# Antibody recognition of a DUF6678 family protein

The target was a DUF6678 family protein from Sphingomonadaceae: MVDLNNELEKARRAVRRDYAGSLMSSTKWRETLTILGAMEPTIRRVAVKFVDANAPQQMQLPWLSTPHDFADSLEVGPFPLLSIEWMEIPSLVRFPRPNNVPAEDYIQDVTAIRAALERLGKKLPLENTPTGLKIMGHIAAYNQPTDN

Starting Fv, numbered sequentially along its heavy (H:) and light (L:) chains: VH: EVQLQQSGPELVQPGASVKISCKTSGYTFTINVIHWVKQSHGKSLEWIGGISPRSGRTSYKQSFKDKATLTVDKSSSTAYMELNSLTSEDSAVYYCATKNGEYWGQGTLVTVSA VL: DILLTQSPAILSVSPGERVSFSCRASQSIYSYLHWFQQRINGSPRLLIEYATKLASGIPSRFSGSGSGTDFTLTINSVESEDIADYYCQQRYNLPFTFGSGTKLEIK

Here is the predicted structure of the unmutated complex.
């Protein structure tokens, strides 16, 4: 519990330092993750770029957790919703299989996913990419930060 | 201080099962995901899987999906790994660890003898 | 699965020498690489996280560098207590994987 408050404050400082504005509130993220978690077929992989990270983290779909402003994951544990710079849902996920069996190709229907998110009736910052559907959390700063 | 205390060594017969415990203490809140790692004698470390103590959700390396079962008991802050249908290839030291490996258990030696 | 190749398998150096350990990934893992030390009969010990960040309580003679596919752990001045096996681990994508390790010996 103490460490989660520290993680939230770290994320707030990074957002203020490095980003020009926020496109998603905790409420919008919670509604978004609720819809994504209920999708059929199941969303099995996403990429999440965290504030302060140099690259996206590949992970299973995070789930809503406590405290209210947090999601949870197996790859990184609990994290503040505002720490999501962006999340991408790839249209194709490849799972290697053992014993020379060809990899499993798993399709994530980003058209259906986008439609489900749009039915929320809120303006969500969605971007189609060549590889999937991206949900933008923050707008990157135009100028370099002065220091870490 | 944070500690991951594992159960003691196991000597078992082929075909049996074993359940290894990993009791956490200290800064236990910061240990939300527990990973399990296998180290066969003279070989590298191999990730088995992980479990979120808060939700009980798990992920396994494909090769361990039918071999290992990860569980938690939130009330005792203890994680468990059960290995089933043991063979000599399962003889190894097994570790529990925090998410980035900040803290590790002392290891549990499992020896499977015919 | 992301393969991590560590080289060489064994490093043999004198006390006080600078030594470097190599870890190469089969695909870009950006900076999602961690380094561990394992002394004989011991558990792994985190040395470096995210390629370059020194873990808590680790002496400053240890450092990490690299990104993408090529990573290096360096001990600036080797001490006798550094006799151990050294492993890299990627945590970019499941399943998480380790390198095969490099054994450090002191002459």
């Amino acid at each position: 519990m103490v460490d989660l408050n520290n993680e939230l404050e770290k994320a707030r400082r990074a957002v203020r330092r490095d980003y020009a504005g926020s496109l998603m509130s905790s409420t919008k993220w919670r509604e978004t993750l609720t819809i994504l978690g209920a999708m059929e077929p199941t969303i099995r992989r996403v990429a999440v770029k965290f504030v302060d990270a140099n690259a996206p983290q590949q992970m299973q779909l995070p789930w809503l957790s406590t405290p209210h402003d947090f999601a949870d994951s197996l790859e990184v544990g609990p994290f503040p919703l505002l720490s999501i710079e962006w999340m991408e849902i790839p249209s194709l996920v490849r799972f290697p299989r053992p014993n020379n069996v060809p990899a499993e190709d798993y399709i994530q229907d980003v058209t259906a996913i986008r439609a489900a998110l749009e039915r929320l009736g809120k303006k969500l910052p969605l971007e189609n990419t060549p590889t999937g559907l991206k949900i933008m959390g923050h707008i990157a700063a135009y100028n370099q930060p002065t220091d870490n | 201080e944070v500690q991951l205390q594992q159960s003691g060594p196991e000597l078992v017969q082929p075909g049996a099962s074993v359940k290894i415990s990993c009791k956490t203490s200290g800064y236990t809140f910061t240990i939300n995901v527990i990973h399990w790692v296998k180290q066969s004698h003279g070989k590298s470390l191999e990730w088995i899987g992980g479990i979120s103590p808060r939700s009980g959700r798990t992920s396994y390396k494909q090769s361990f999906k039918d071999k290992a079962t990860l569980t938690v008991d939130k009330s005792s802050s203890t994680a468990y790994m059960e290995l089933n249908s043991l063979t000599s290839e399962d003889s190894a030291v097994y570790y529990c660890a925090t998410k980035n490996g900040e803290y590790w258990g002392q290891g549990t030696l499992v020896t499977v003898s015919a | 699965d992301i393969l991590l190749t560590q080289s060489p398998a064994i490093l043999s150096v004198s006390p006080g020498e600078r030594v470097s350990f190599s870890c190469r990934a089969s695909q870009s893992i950006y900076s999602y690489l961690h380094w561990f030390q394992q002394r004989i009969n011991g558990s792994p010990r985190l040395l470096i996280e995210y390629a370059t960040k020194l873990a808590s309580g680790i002496p400053s003679r240890f450092s990490g560098s690299g990104s993408g596919t090529d990573f290096t752990l360096t001990i600036n001045s080797v001490e006798s207590e550094d006799i151990a096996d050294y492993y890299c681990q990627q945590r970019y994508n499941l399943p998480f994987t380790f390198g095969s390790g490099t054994k450090l010996e002191i002459k």

All structures and binding outcomes here were computed, and none was tested by experiment.

## Design 1

L:Y30→F and L:F96→I altered residues that rested against A55 and E75, respectively (unprefixed residues are the target's). This variant was predicted to bind far more weakly than its parent, the starting Fv, which was retained. No reliable pose emerged, so neither the lost hydroxyl nor the lost ring could be singled out.

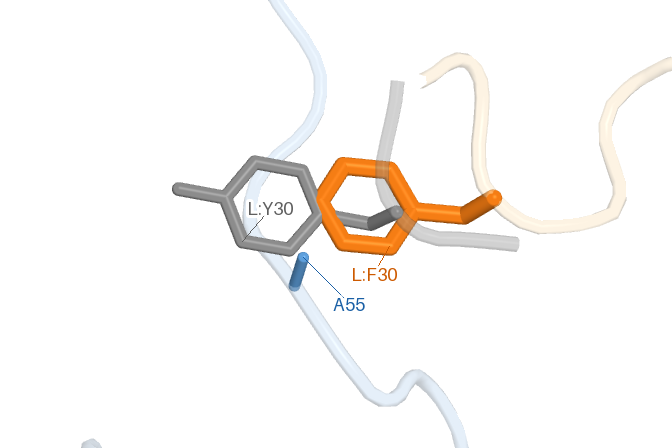
L:Y30→F beside A55, with the old side chain gray, the new one orange and the target blue. Each close-up shows one of several predicted models, with close polar atoms joined by dashes; the text counts only contacts that most of the models share.

## Design 2

H:I31→D replaced a residue without lasting target contact, and L:N93→L one that lay against Q58. With both, predicted engagement was greatly enhanced, and this design became the parent. H:D31 touched L4 and hydrogen-bonded to its backbone, H:N32 engaged M1 and V2, and L:L93 reached R45 as well as Q58. A new hold on the target's N-terminus may have outweighed repulsion between H:D31 and nearby D3.

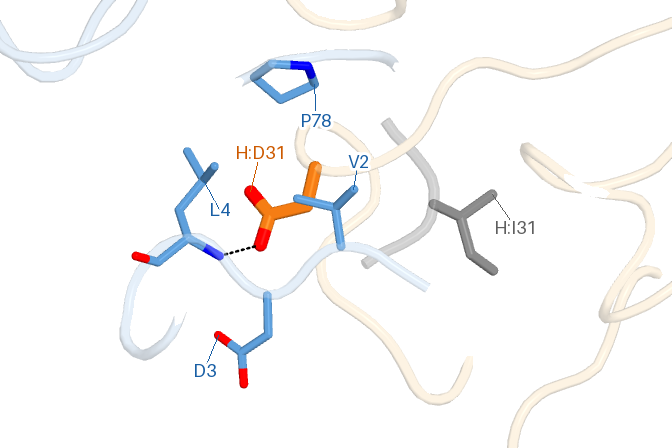
H:I31→D near V2, D3, L4 and P78, with the old binder overlaid on the new pose.

## Design 3

H:I51→V trimmed a residue grazing L74, while H:R54→Y replaced a hydrogen-bond partner of T66's side chain and backbone. The pair appeared to impair modelled binding severely and was discarded. H:V51 remained marginal, and H:Y54 lay across L4, S65, T66 and P67 without those bonds. Broader contact probably could not replace arginine's polar interactions.

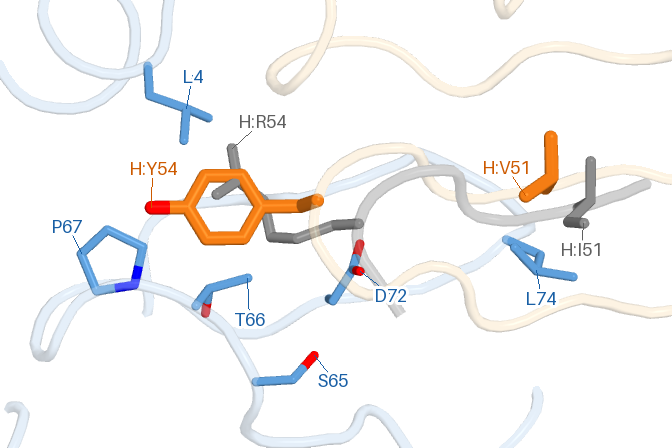
H:R54→Y and H:I51→V with L4, S65, T66, P67, D72 and L74.

## Design 4

H:T30→R changed a residue that brushed P78, and H:Y103→K one that pressed against M1. The variant was a weaker predicted binder, so the parent stood. Neither new side chain held the target, and H:E102 also let go of M1. Losing the aromatic surface beside this methionine was a plausible cause.

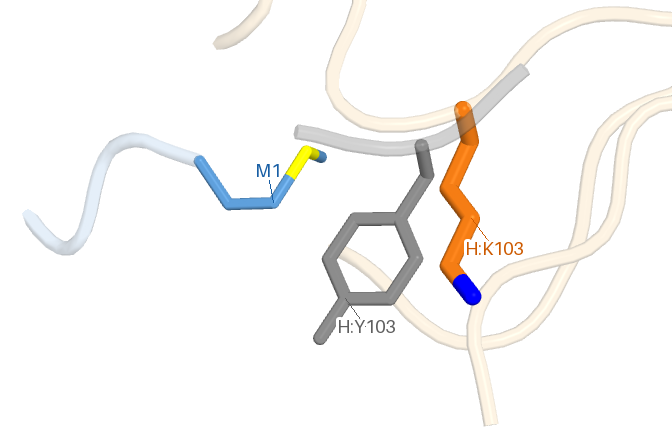
H:Y103→K beside M1.

## Design 5

H:S52→Y and H:R57→I replaced two residues touching W63; the serine also hydrogen-bonded to D72. With these mutations, engagement was expected to be greatly impaired, and both were dropped. The complex could not be modelled reliably, though loss of the D72 bond or disturbance around W63 may have contributed.

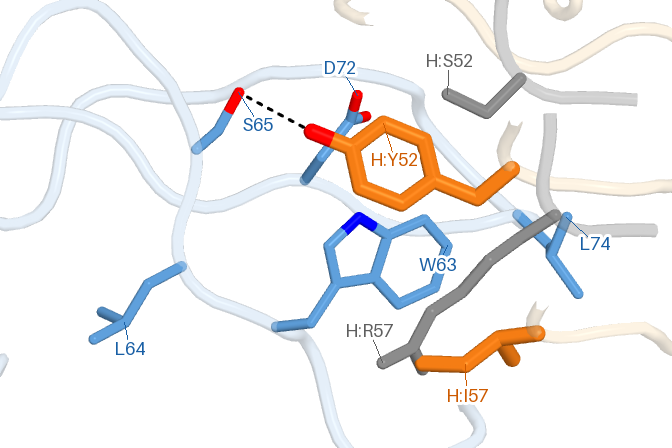
H:S52→Y and H:R57→I near W63, D72 and L74.

## Design 6

H:Y27→F removed a hydroxyl from a ring touching M1, and H:S52→G removed the side chain contacting W63 and D72. Together they appeared to weaken predicted binding sharply, and the parent stayed. Again there was no dependable pose. Both a larger and a smaller replacement had now accompanied large losses, suggesting that serine itself suited H:52.

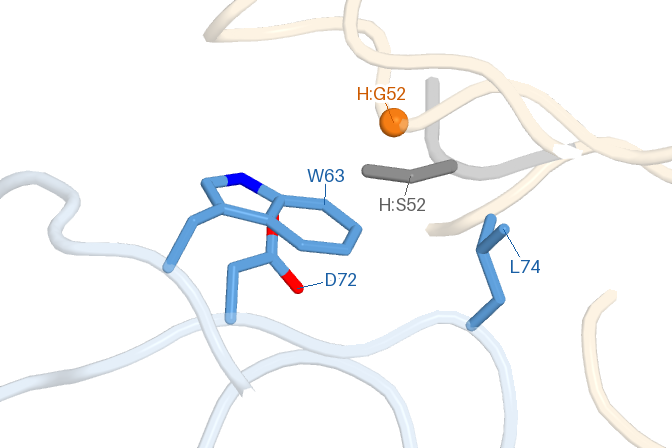
H:S52→G near W63, D72 and L74.

## Design 7

L:S31→D changed a residue skirting N54, and L:R91→G one that bonded to Q57 through its own backbone. This variant was a stronger predicted binder and became the parent. L:D31 hydrogen-bonded to N54, while glycine kept the Q57 bond, which needed no side chain. H:H35 and H:K99 gained bonds to the backbones of L74 and V76, and H:V33 reached G77, although contacts with V2 lapsed. The added polar pairings may have driven the gain.

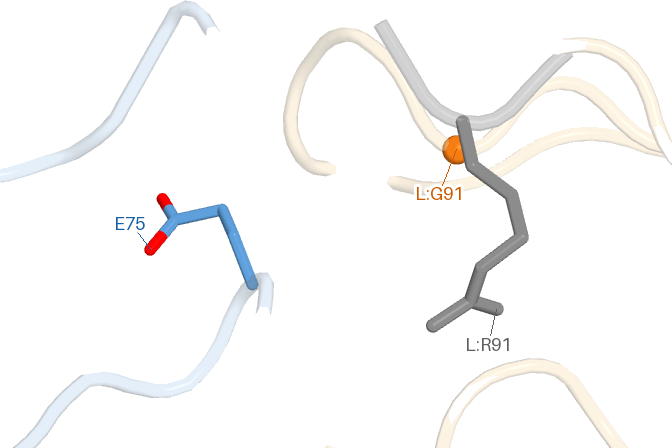
L:R91→G near E75.

## Design 8

H:K99→F replaced the lysine that touched V76 and bonded to its backbone; L:Y92→D replaced a tyrosine hydrogen-bonded to Q58 and, through its backbone, to Q57. Predicted engagement fell steeply, and the pair was rejected. H:F99 met E75 and V76 but could not donate lysine's hydrogen bond, and L:D92 touched Q58 without bonding to it. The N54 and L74 bonds also vanished, so a wider loss of polar contacts was probably responsible.

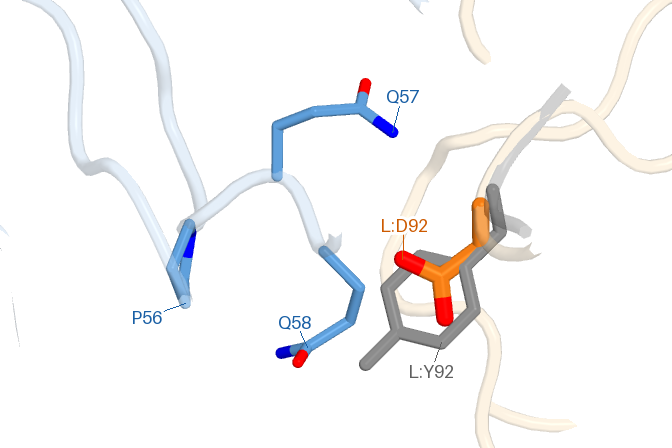
L:Y92→D beside P56, Q57 and Q58.

## Design 9

L:Y32→S shortened a residue that covered A55, P56 and Q57 and bonded to the backbones of A55 and Q57. L:L94→Q changed one touching E75. These mutations appeared to impair computed binding and were not kept. L:Q94 still met E75, but L:S32 fell out of contact, presumably being too short to replace the ring.

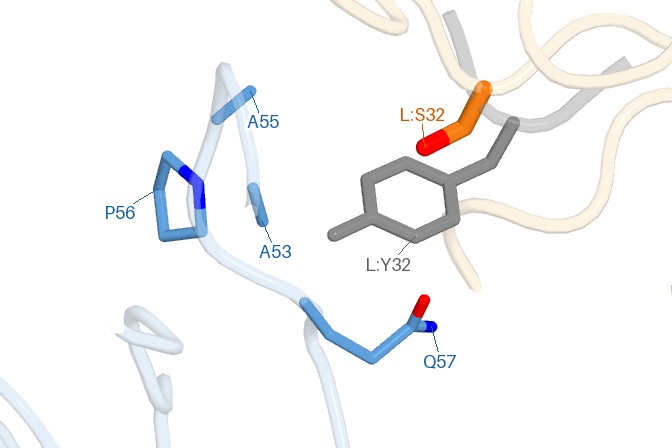
L:Y32→S near A53, A55, P56 and Q57.

## Design 10

H:Y27→W enlarged the ring against M1, and H:V33→P altered a residue touching L74 and G77. The variant was essentially no different in predicted binding, and the parent remained. Tryptophan kept the M1 contact, while proline touched only G77. Both sites seemed to allow some change in shape.

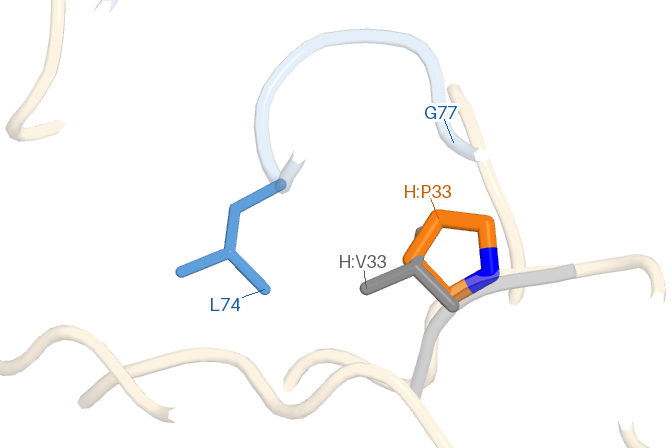
H:V33→P beside L74 and G77.

## Design 11

H:N32→R replaced a residue now only skimming M1, V2 and P78, and L:G91→K added a side chain where the backbone bonded to Q57. With both, engagement was expected to be impaired, so neither was adopted. H:R32 reached V2 and L:K91 kept the backbone bond, but H:V2 and H:Y27 lost M1. Arginine may have displaced the N-terminus, or restoring positive charge at L:91 may have been unfavorable.

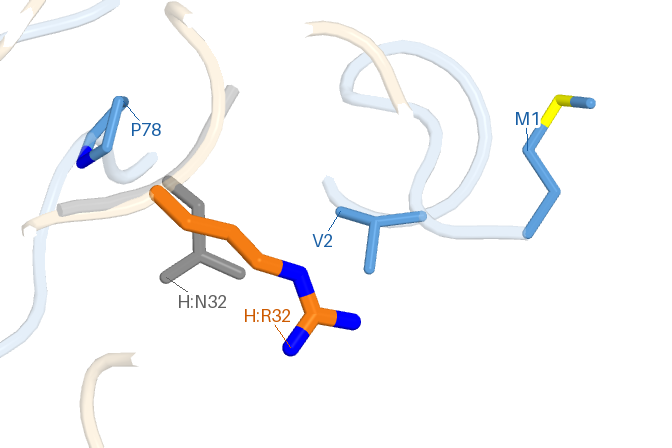
H:N32→R near M1, V2 and P78.

## Design 12

H:K99→P removed the lysine bonded to V76, and L:Y92→F took the hydroxyl from the tyrosine engaging Q57 and Q58. The combination appeared to reduce modelled binding and was set aside. Proline lost touch with the target; phenylalanine kept the Q57 bond but only rested against Q58. The L74 bond and G77 contact also disappeared, and renewed contacts with M1 and V2 apparently did not compensate.

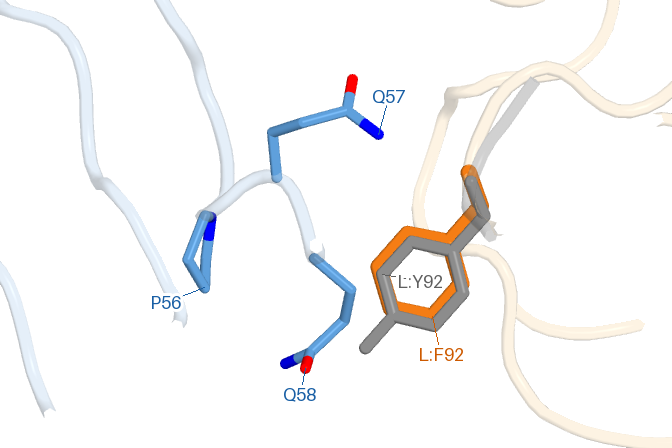
L:Y92→F beside P56, Q57 and Q58.

## Design 13

L:G91→Y changed the glycine bonded to Q57, and L:L93→Y the leucine then touching R45. This variant roughly matched the parent in predicted binding and did not replace it. L:Y91 kept its backbone bond and L:Y93 moved against Q58, while L:Y92 traded its hydrogen bonds for simple contact with both glutamines. Bulk alone therefore seemed no obstacle at L:91.

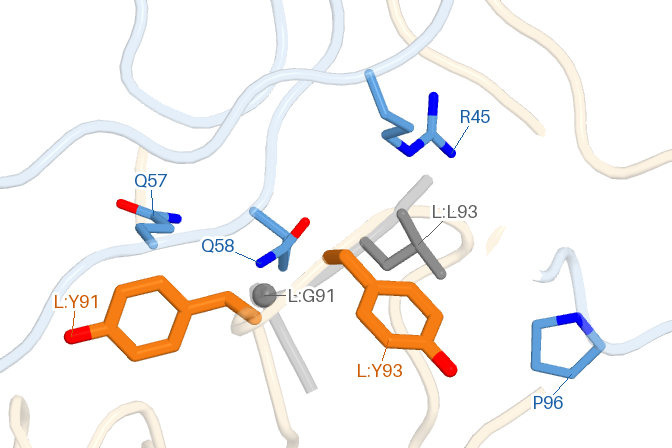
L:L93→Y and L:G91→Y with R45, Q57, Q58 and P96.

## Design 14

H:K99→R exchanged the basic residue bonded to V76, and L:L93→S replaced the leucine against R45. With these mutations, predicted engagement was enhanced, and the design became the parent. H:R99 touched V76 without the hydrogen bond. L:S93 bonded to Q58, while L:Y92 lost its bonds to both glutamines and L:Y32 its bond to Q57. Serine may have been a better partner for Q58's amide, and arginine preserved positive charge near acidic E75, but their contributions could not be separated.

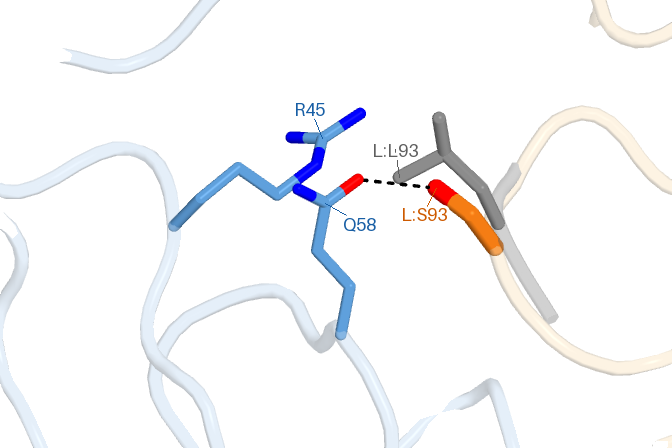
L:L93→S near R45 and Q58.

## Design 15

H:T30→I changed the threonine brushing P78, and L:Y32→F removed the hydroxyl from the tyrosine bonded to A55's backbone. The pair appeared to have little effect on computed binding, and the parent was kept. Isoleucine made no lasting contact, while phenylalanine lost the bond but still covered A55, P56 and Q57. Set beside the earlier serine, this suggested that the ring mattered more than its hydroxyl.

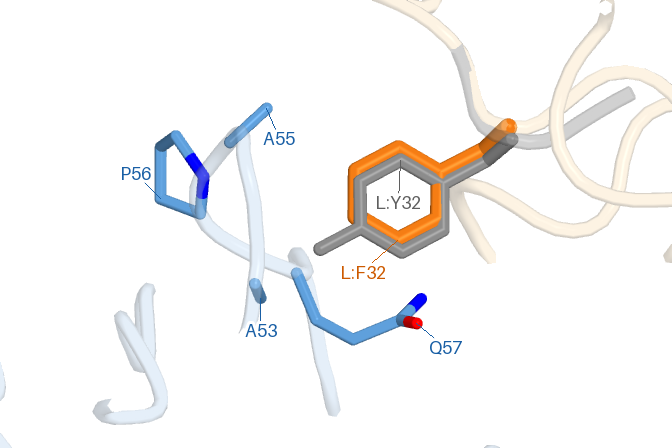
L:Y32→F near A53, A55, P56 and Q57.

## Design 16

H:T58→Y enlarged a residue at the edge of L74, and H:R99→Y replaced the arginine against V76. The variant was a much weaker predicted binder and was discarded. H:Y58 stayed peripheral, and H:Y99 touched E75 and V76, as phenylalanine had. Every uncharged replacement at H:99 had accompanied a loss, hinting that charge mattered more there than contact area.

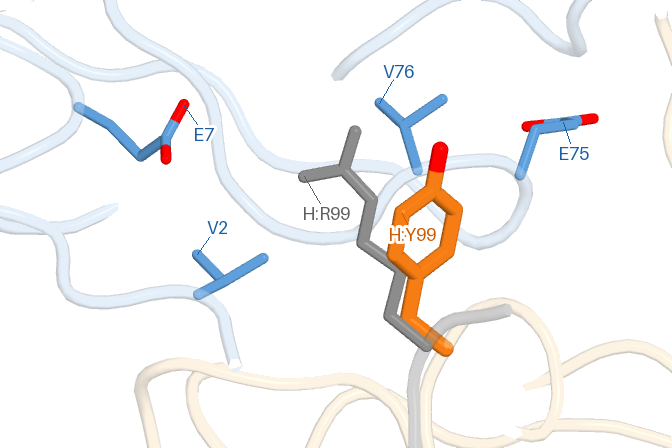
H:R99→Y with V2, E7, E75 and V76.

## Design 17

L:Y30→F changed the ring against A55, and L:Y92→T removed the one against Q57 and Q58. With both, engagement was expected to be severely impaired, and the parent stood. L:F30 still touched A55 and L:T92 made backbone bonds to both glutamines, but L:S93 lost Q58. The missing ring at L:92 may have been costly; L:Y30→F had also featured in an earlier large loss, though its contacts did not explain why.

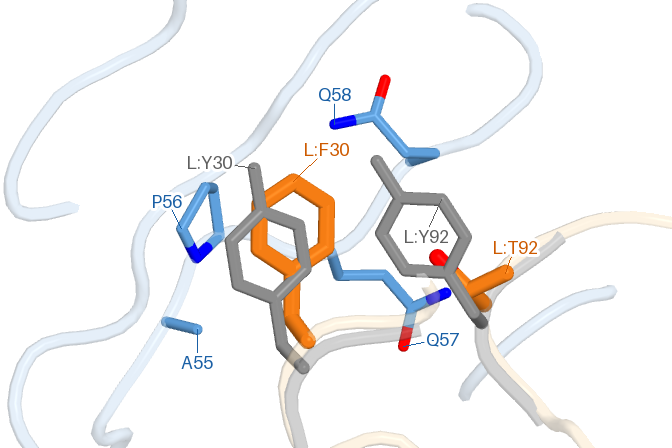
L:Y92→T and L:Y30→F with A55, P56, Q57 and Q58.

## What the predictions favored

The best was design 14, which carried H:I31→D, H:K99→R, L:S31→D, L:R91→G and L:N93→S and was predicted to bind far better than the starting Fv: VH: EVQLQQSGPELVQPGASVKISCKTSGYTFTDNVIHWVKQSHGKSLEWIGGISPRSGRTSYKQSFKDKATLTVDKSSSTAYMELNSLTSEDSAVYYCATRNGEYWGQGTLVTVSA VL: DILLTQSPAILSVSPGERVSFSCRASQSIYDYLHWFQQRINGSPRLLIEYATKLASGIPSRFSGSGSGTDFTLTINSVESEDIADYYCQQGYSLPFTFGSGTKLEIK

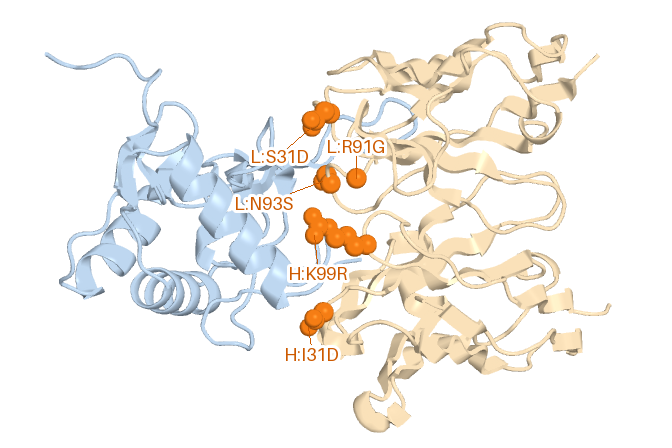
The final complex, with the target pale blue, the binder pale orange and the changed side chains as orange spheres.

Because mutations came in pairs, each positional preference remained an inference. Along the target's N54–Q58 stretch, the predictions favored aspartate at L:31, an aromatic ring at L:32, tyrosines at L:30 and L:92, and serine at L:93 to bond with Q58. L:91 contributed through its backbone and accepted glycine or tyrosine.

At the target's N-terminus, they favored aspartate at H:31 for the L4 backbone and aromatic residues at H:27 and H:103 around M1. The W63, T66 and D72 patch was best served by keeping H:S52, H:R54 and H:R57, and the E75–V76 region by a basic residue at H:99, with L:F96 left against E75.

The changes to avoid were replacing H:S52, neutralizing H:99, stripping the rings from L:32, L:92 or H:103, and, more tentatively, placing positive charge at H:32 or L:91. Aromatic substitutions at H:54 and H:99 touched more of the target yet accompanied large predicted losses, so matching its polar chemistry seemed to matter more than covering extra surface.